# Redesigning a minibinder against a Francisella cupin

The starting design is a largely helical, 77-residue minibinder with no reliably predicted position on its target, a cupin from Francisella. All structures and outcomes here come from computation, and none has been checked by experiment.

Target sequence: MAEFVNFIEGADFNQEKVIIKKLIETPLTKEMQVSIPKDITMKEHAAPHPITIMLVKGDLNFYIAEKKHNLKIGDLAYLEPNTMHSLEAIENSIIRLSLAKADSVEHVKKIVD

Starting design: MYDEENETPEERLEREYRELSWHLLIVMVADLGEDEMAAAFSKATGGKYTMADAYKNAPLYDAAMIAGFKRWVERLQ

Predicted complex (target, then binder):
């Protein structure tokens, strides 16, 4: 059995805020659409599990260890656990964020306890 | 900054929440349905913050919002 989604259709850039949606959940990953309006920055943060980030649409500056990486459509970045990073949208941008299944509310609960 | 030895337990917790910031919101969206997340978040914050507040550029996790997220996470099974 297969499930199909489009990571670009239905994205909303009109509210000048980051919009986050889960598009597919698999036994291994949760596949998140993250829509970042032009000139919006997602401030520095980290995930406690490995993630991948792919630029699906737009133009995005990706910062790791204070180094800028300008992503082009189709570029994919792998981040090891606890890698601090930030994202700055040069144009209305959409990323695919792939979370490990284990990266869950229960895990976050353990970290902050 | 390198003055981590003088960080109180409370200051450490707040920093850890801030460093998780966007990831917390992303994981909550991933694991909960929209209606469940909205209800849980409103209840945990005593109606002080809404889902719109959580999505409003979670760039400013103040102490009240961080405490609300923590209480909400603690109530999940």
């Amino acid at each position: 059995m297969a499930e199909f989604v489009n990571f670009i259709e239905g994205a909303d850039f009109n509210q000048e805020k980051v919009i986050i949606k889960k598009l597919i959940e698999t036994p291994l990953t949760k596949e998140m659409q993250v829509s970042i309006p032009k000139d919006i920055t997602m401030k520095e943060h980290a995930a406690p599990h490995p993630i991948t980030i792919m630029l699906v649409k737009g133009d995005l500056n990706f910062y790791i260890a204070e180094k800028k990486h300008n992503l082009k459509i189709g570029d994919l970045a792998y981040l090891e656990p606890n890698t601090m990073h930030s994202l700055e949208a040069i144009e209305n941008s959409i990323i695919r964020l792939s979370l490990a299944k284990a990266d869950s509310v229960e895990h976050v609960k353990k970290i902050v306890d | 900054m390198y003055d981590e030895e003088n960080e109180t337990p409370e200051e450490r917790l707040e920093r850890e929440y801030r460093e998780l910031s966007w990831h917390l919101l992303i994981v909550m969206v991933a694991d909960l349905g929209e209606d469940e997340m909205a209800a849980a978040f409103s209840k945990a914050t005593g109606g002080k913050y809404t889902m719109a507040d959580a999505y409003k550029n979670a760039p400013l996790y103040d102490a009240a919002m961080i405490a609300g997220f923590k209480r909400w996470v603690e109530r999940l099974q």

Each design is built on the baseline, meaning the best design so far, and compared with it. Changes always refer to binder residues.

## E74A

What happens when a glutamate in the last helix is trimmed to alanine? E74A is predicted to be neutral and is not kept. It removes a negative charge, but neither version settles on the target, so there are no dependable contacts to compare.

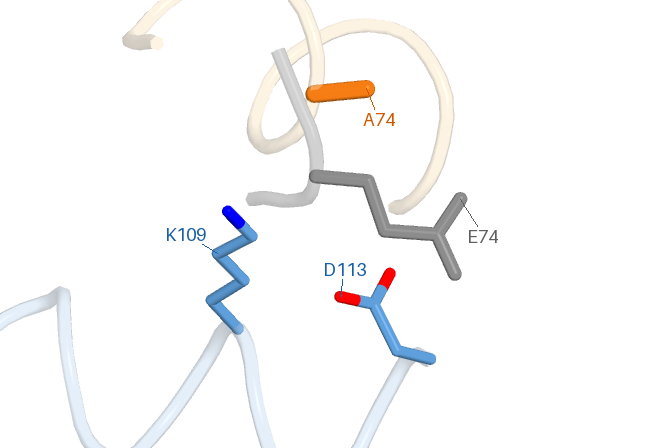
E74A with target K109 and D113, showing the old side chain in gray, the new one in orange and target residues in blue. These views use one predicted model apiece and draw its polar contacts as dashes; the text counts only contacts that most of the models share.

## D31F

Does an aromatic ring suit position 31 in the second helix? D31F is predicted to be deleterious, and aspartate stays. A short acid becomes a bulky hydrophobe, though with the binder's placement still uncertain, no contact explains the decline.

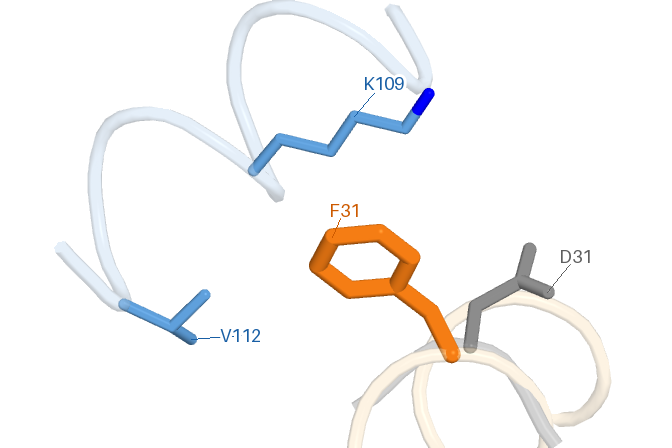
D31F with target K109 and V112, the old binder overlaid on the new pose.

## Y17R/D31Q

How about arginine in the first helix together with an uncharged amide at 31? Y17R/D31Q is predicted to be deleterious and is dropped. Both changes make the binder more positive, but their effects cannot be separated, and no clear interface emerges.

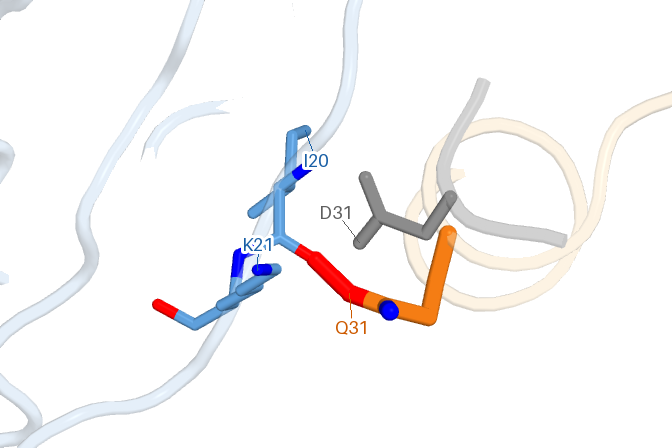
D31Q with target I20 and K21, the old binder overlaid on the new pose.

## M28Y

Can tyrosine replace a flexible methionine in the second helix? The prediction for M28Y is deleterious, so methionine remains. The stiffer, larger ring may be harder to accommodate, although there is no trustworthy complex to support that guess.

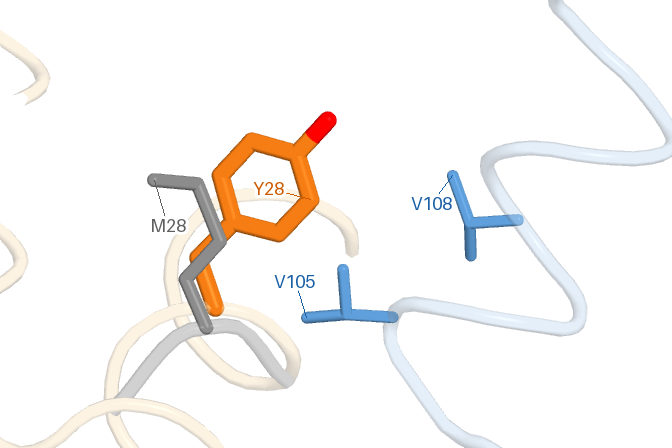
M28Y with target V105 and V108.

## Q77R

What does a positive side chain do at the binder's very end? Q77R is predicted to be neutral, leaving the baseline unchanged. How the binder docks is unresolved with either residue in this terminal loop.

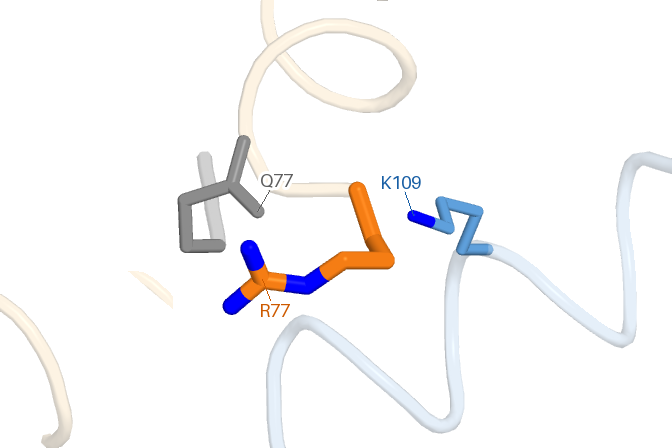
Q77R with target K109, the old binder overlaid on the new pose.

## D31V

Would a small hydrophobe serve at position 31? D31V is predicted to be deleterious and is discarded. Reliable contacts are again missing, but every design that removes this acid has fared worse, hinting that its charge matters.

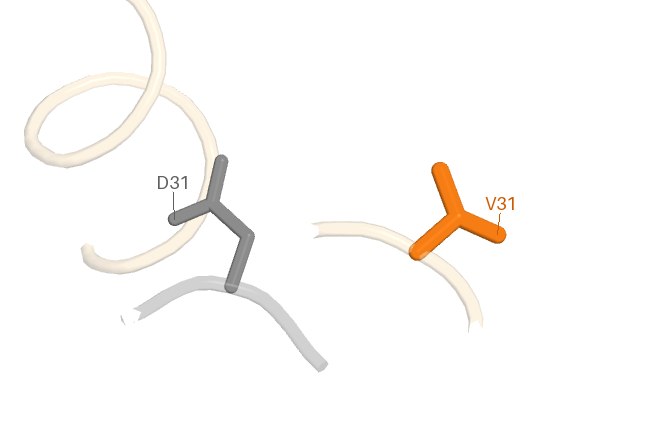
D31V with the old binder overlaid on the new pose and no target residue near enough to draw.

## N57V

What if a loop asparagine becomes valine? N57V comes out as deleterious in the prediction and is set aside. Asparagine can adopt turn conformations that branched valine disfavors, a possible cause that the uncertain structures cannot confirm.

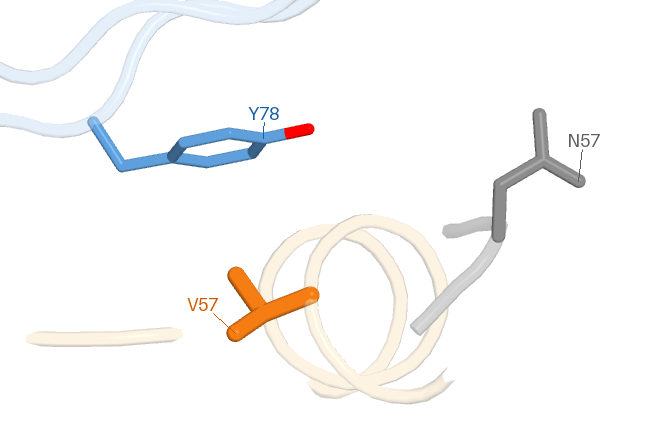
N57V with target Y78, the old binder overlaid on the new pose.

## V27L/D31E

What comes of adding one carbon to each of two side chains in the second helix? V27L/D31E is predicted to be beneficial and becomes the baseline.

The previously unplaced binder now has a credible position. Its L27 rests against target D103, S104 and V105. Its E31 forms a salt bridge with target K30, lies against S104 and V105, and hydrogen-bonds to the V105 backbone. Glutamate plausibly supplies the same charge as aspartate with better reach, while leucine may fill more space. Because they arrive together, neither can take sole credit.

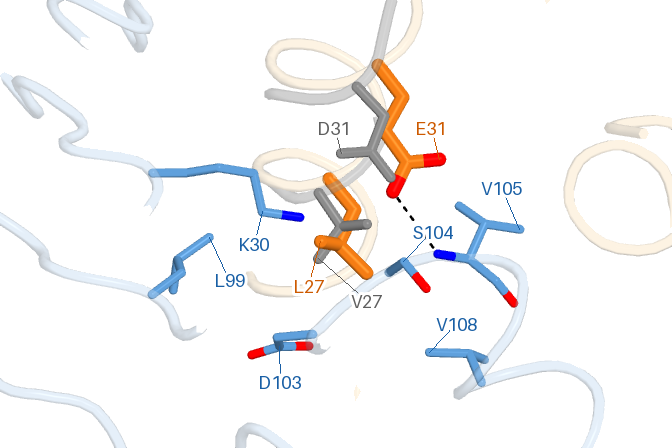
V27L/D31E with target K30, L99, D103, S104, V105 and V108.

## L25F/L27V

How does the second helix respond to phenylalanine at 25 and a return to valine at 27? L25F/L27V is predicted to be strongly deleterious, so both leucines stay. In the baseline, L25 only grazes target I20, while L27 meets target D103 through V105. The new design loses its defined placement, perhaps through shortening 27, crowding at 25, or both.

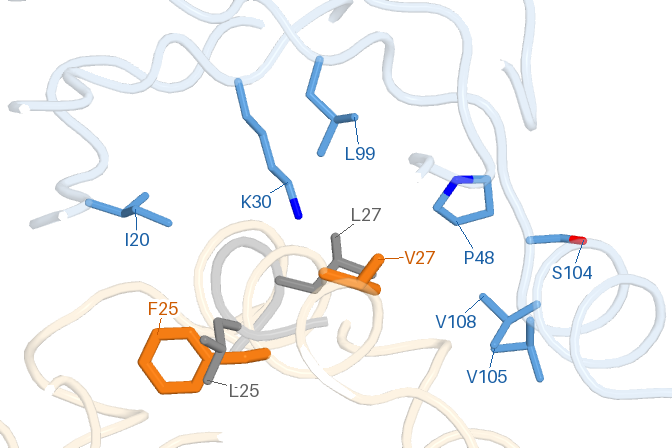
L25F/L27V with target residues including I20, S104 and V105.

## W22F

Can a smaller aromatic stand in for the second helix's tryptophan? W22F is predicted to be deleterious and is not adopted. W22 spreads across target V18, I20, M42 and H45, whereas the phenylalanine version cannot be placed with confidence. A single ring probably covers too little of this largely hydrophobic patch.

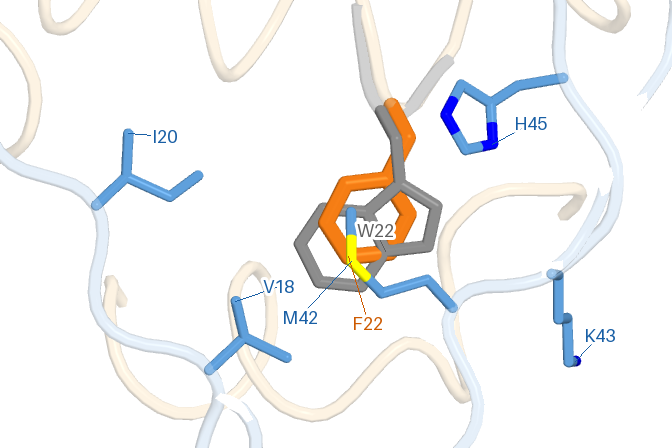
W22F with target V18, I20, M42, K43 and H45.

## L24Y

Is tyrosine a match for position 24, on the same helix? The predicted effect of L24Y is deleterious, and the baseline holds. Leucine only brushes target V108, yet with tyrosine the docking becomes uncertain. So slight a contact explains little, though the ring may be too bulky here.

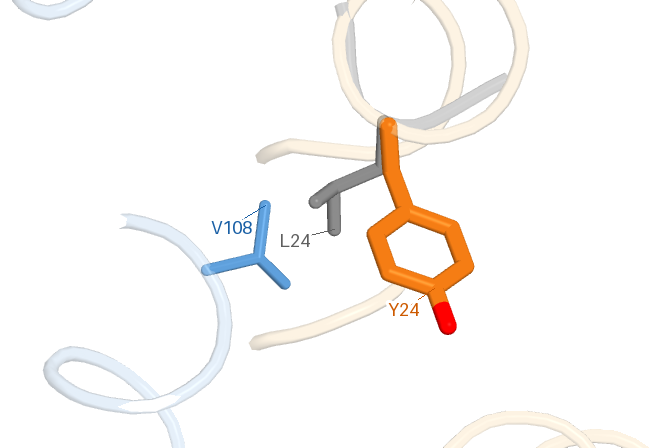
L24Y with target V108.

## I26L/Y55E

What follows from leucine at 26 and an acid at 55, in the fourth helix? I26L/Y55E is predicted to be strongly deleterious and is left behind. Binder I26 sits among target I20, M32 and L97, and binder Y55 lies along target K17, V18 and I20. No dependable arrangement survives the pair. Losing the aromatic surface is the larger chemical change, but the altered branching at 26 could also contribute.

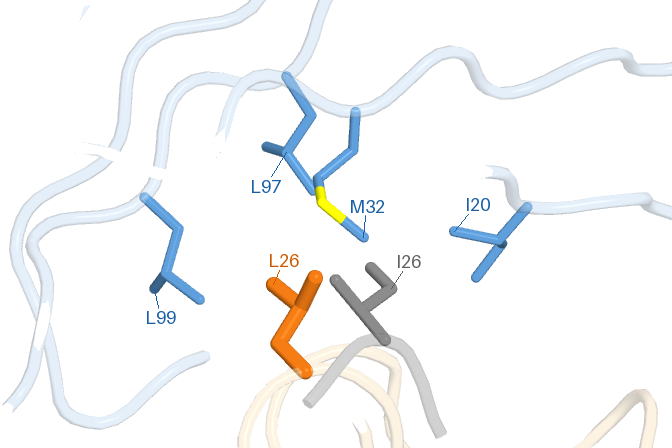
I26L with target I20, M32, L97 and L99.

## Y17R

How does arginine at 17 fare alone? Y17R is predicted to be deleterious, so tyrosine is retained. Its ring leans on target V112, and the arginine version has no clear binding mode. A charged group is presumably a poorer partner for that valine.

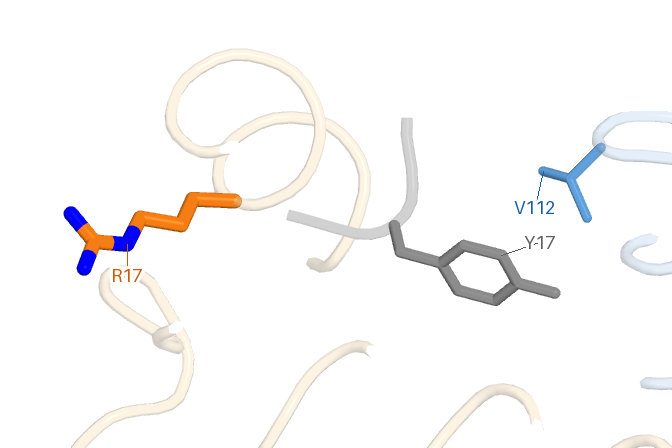
Y17R with target V112, the variant overlaid on the earlier design's pose.

## E31K/V73K

What do lysines do at 31 and at 73, in the last helix? A strongly deleterious effect is predicted for E31K/V73K, and neither is kept. Binder E31 pairs with target K30, while binder V73 contacts target V105, V108 and K109. With the lysines, the complex is no longer well defined. Both would put positive charge near a target lysine, so repulsion is plausible at either site.

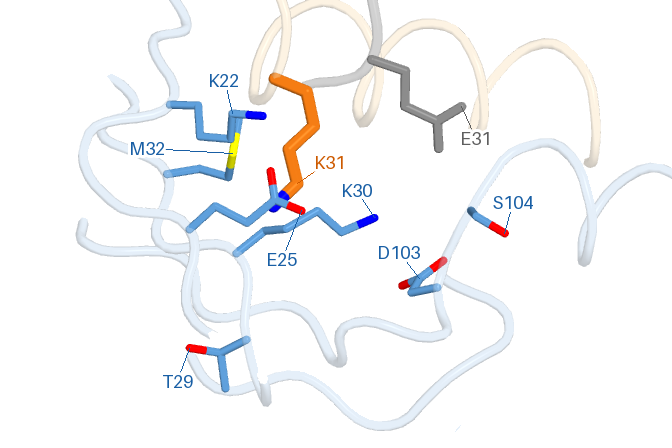
E31K with target residues including K22, K30 and S104, the variant overlaid on the earlier design's pose.

## L24E

What if position 24 carries an acid? L24E is predicted to be strongly beneficial and joins V27L/D31E in the baseline. Where leucine hardly reached target V108, glutamate hydrogen-bonds to target H107 and nestles against H107 and I111.

The binder also shifts. Its W22 gains contact with target K43, H23 with target A46, and I26 with target L99. Meanwhile its L13 and Y17 leave target V112, and its E19 loses a backbone hydrogen bond to target A46. A flexible acid may engage the histidine in a way that neither leucine nor rigid tyrosine can, though some of the gain could come from the repositioning.

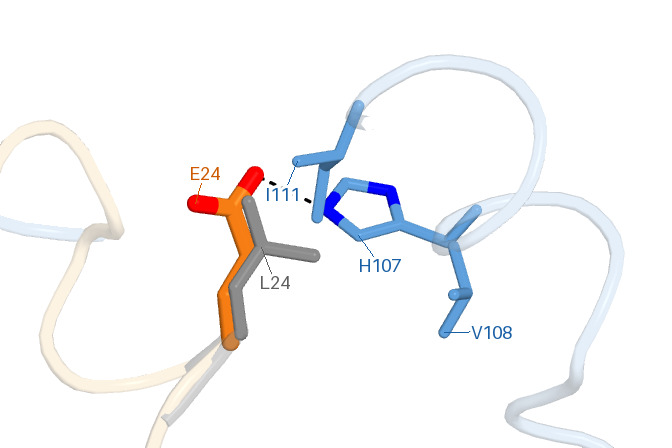
L24E with target H107, V108 and I111.

## I26Y

Is there room for tyrosine at 26? I26Y is predicted to be neutral, so isoleucine stays. The ring keeps target I20 and L97, trades M32 and L99 for V34 and M42, and hydrogen-bonds to target H45. Elsewhere, binder F69 gains target V112, but binder E24, Y61 and L76 lose packing against target H107, K17 and V108, respectively. The gains and losses appear to cancel.

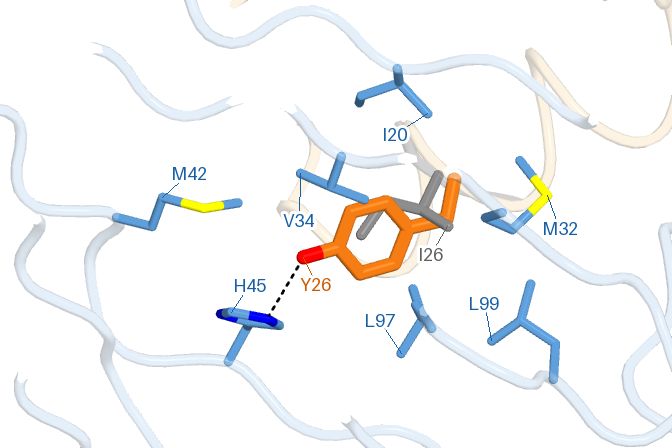
I26Y with target I20, M32, V34, M42, H45, L97 and L99.

## W22K

Can lysine's long chain take over at 22? W22K is predicted to be deleterious and is not carried forward. Tryptophan touches target V18, I20, M42, K43 and H45, of which lysine retains only M42. Binder H23 also loses its contact with target A46 and its hydrogen bond to D103, and binder E24 stops packing against target H107. Together with W22F, this suggests that the broad indole ring helps seat the helix.

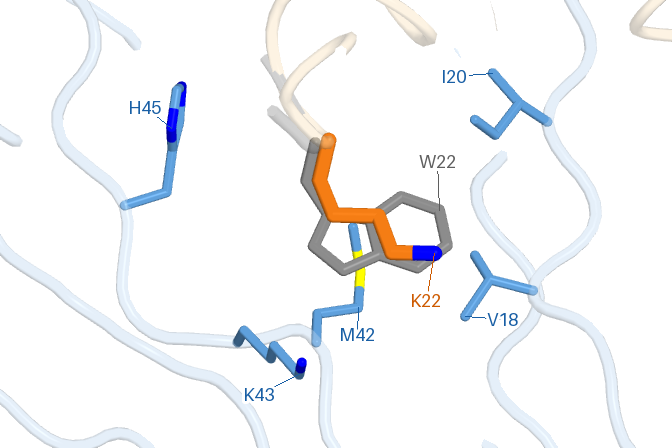
W22K with target V18, I20, M42, K43 and H45.

## L24E/V27L/D31E and what this target wants

The best design overall carries L24E/V27L/D31E. Together these changes are predicted to be strongly beneficial relative to the start, and the interface is confidently modelled.

Final design: MYDEENETPEERLEREYRELSWHELILMVAELGEDEMAAAFSKATGGKYTMADAYKNAPLYDAAMIAGFKRWVERLQ

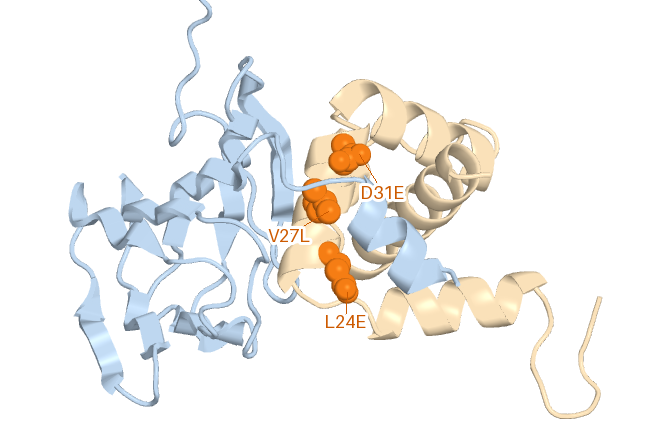
The final complex, with the target pale blue, the binder pale orange and side chains that differ from the start as orange spheres.

The predictions favor a binder whose second helix lays a hydrophobic face over target I20, M32, M42 and their neighbors. That means a broad aromatic, tryptophan, at 22 and hydrophobic side chains at 26 and 29, with tyrosine tolerated at 26. Polar partners surround this core: glutamate at 24 for target H107, histidine at 23 for target D103, and glutamate at 31 for target K30. The last is favored jointly with leucine at 27, which meets target D103 and S104.

Later helices extend the modelled interface. Binder Y55 and Y61 flank target I19, binder K56 and D62 form salt bridges with target D12 and K17, and binder F69, W72 and L76 cover target V108 and I111. None of these positions is changed in isolation, so their preferences are less certain.

The predictions disfavor phenylalanine or lysine at 22, tyrosine at 24 or 28, arginine at 17, valine at 57 and loss of the acid at 31. The steepest declines come from L25F/L27V, I26L/Y55E and E31K/V73K, which argues for preserving the hydrophobic packing while matching the polar residues around it.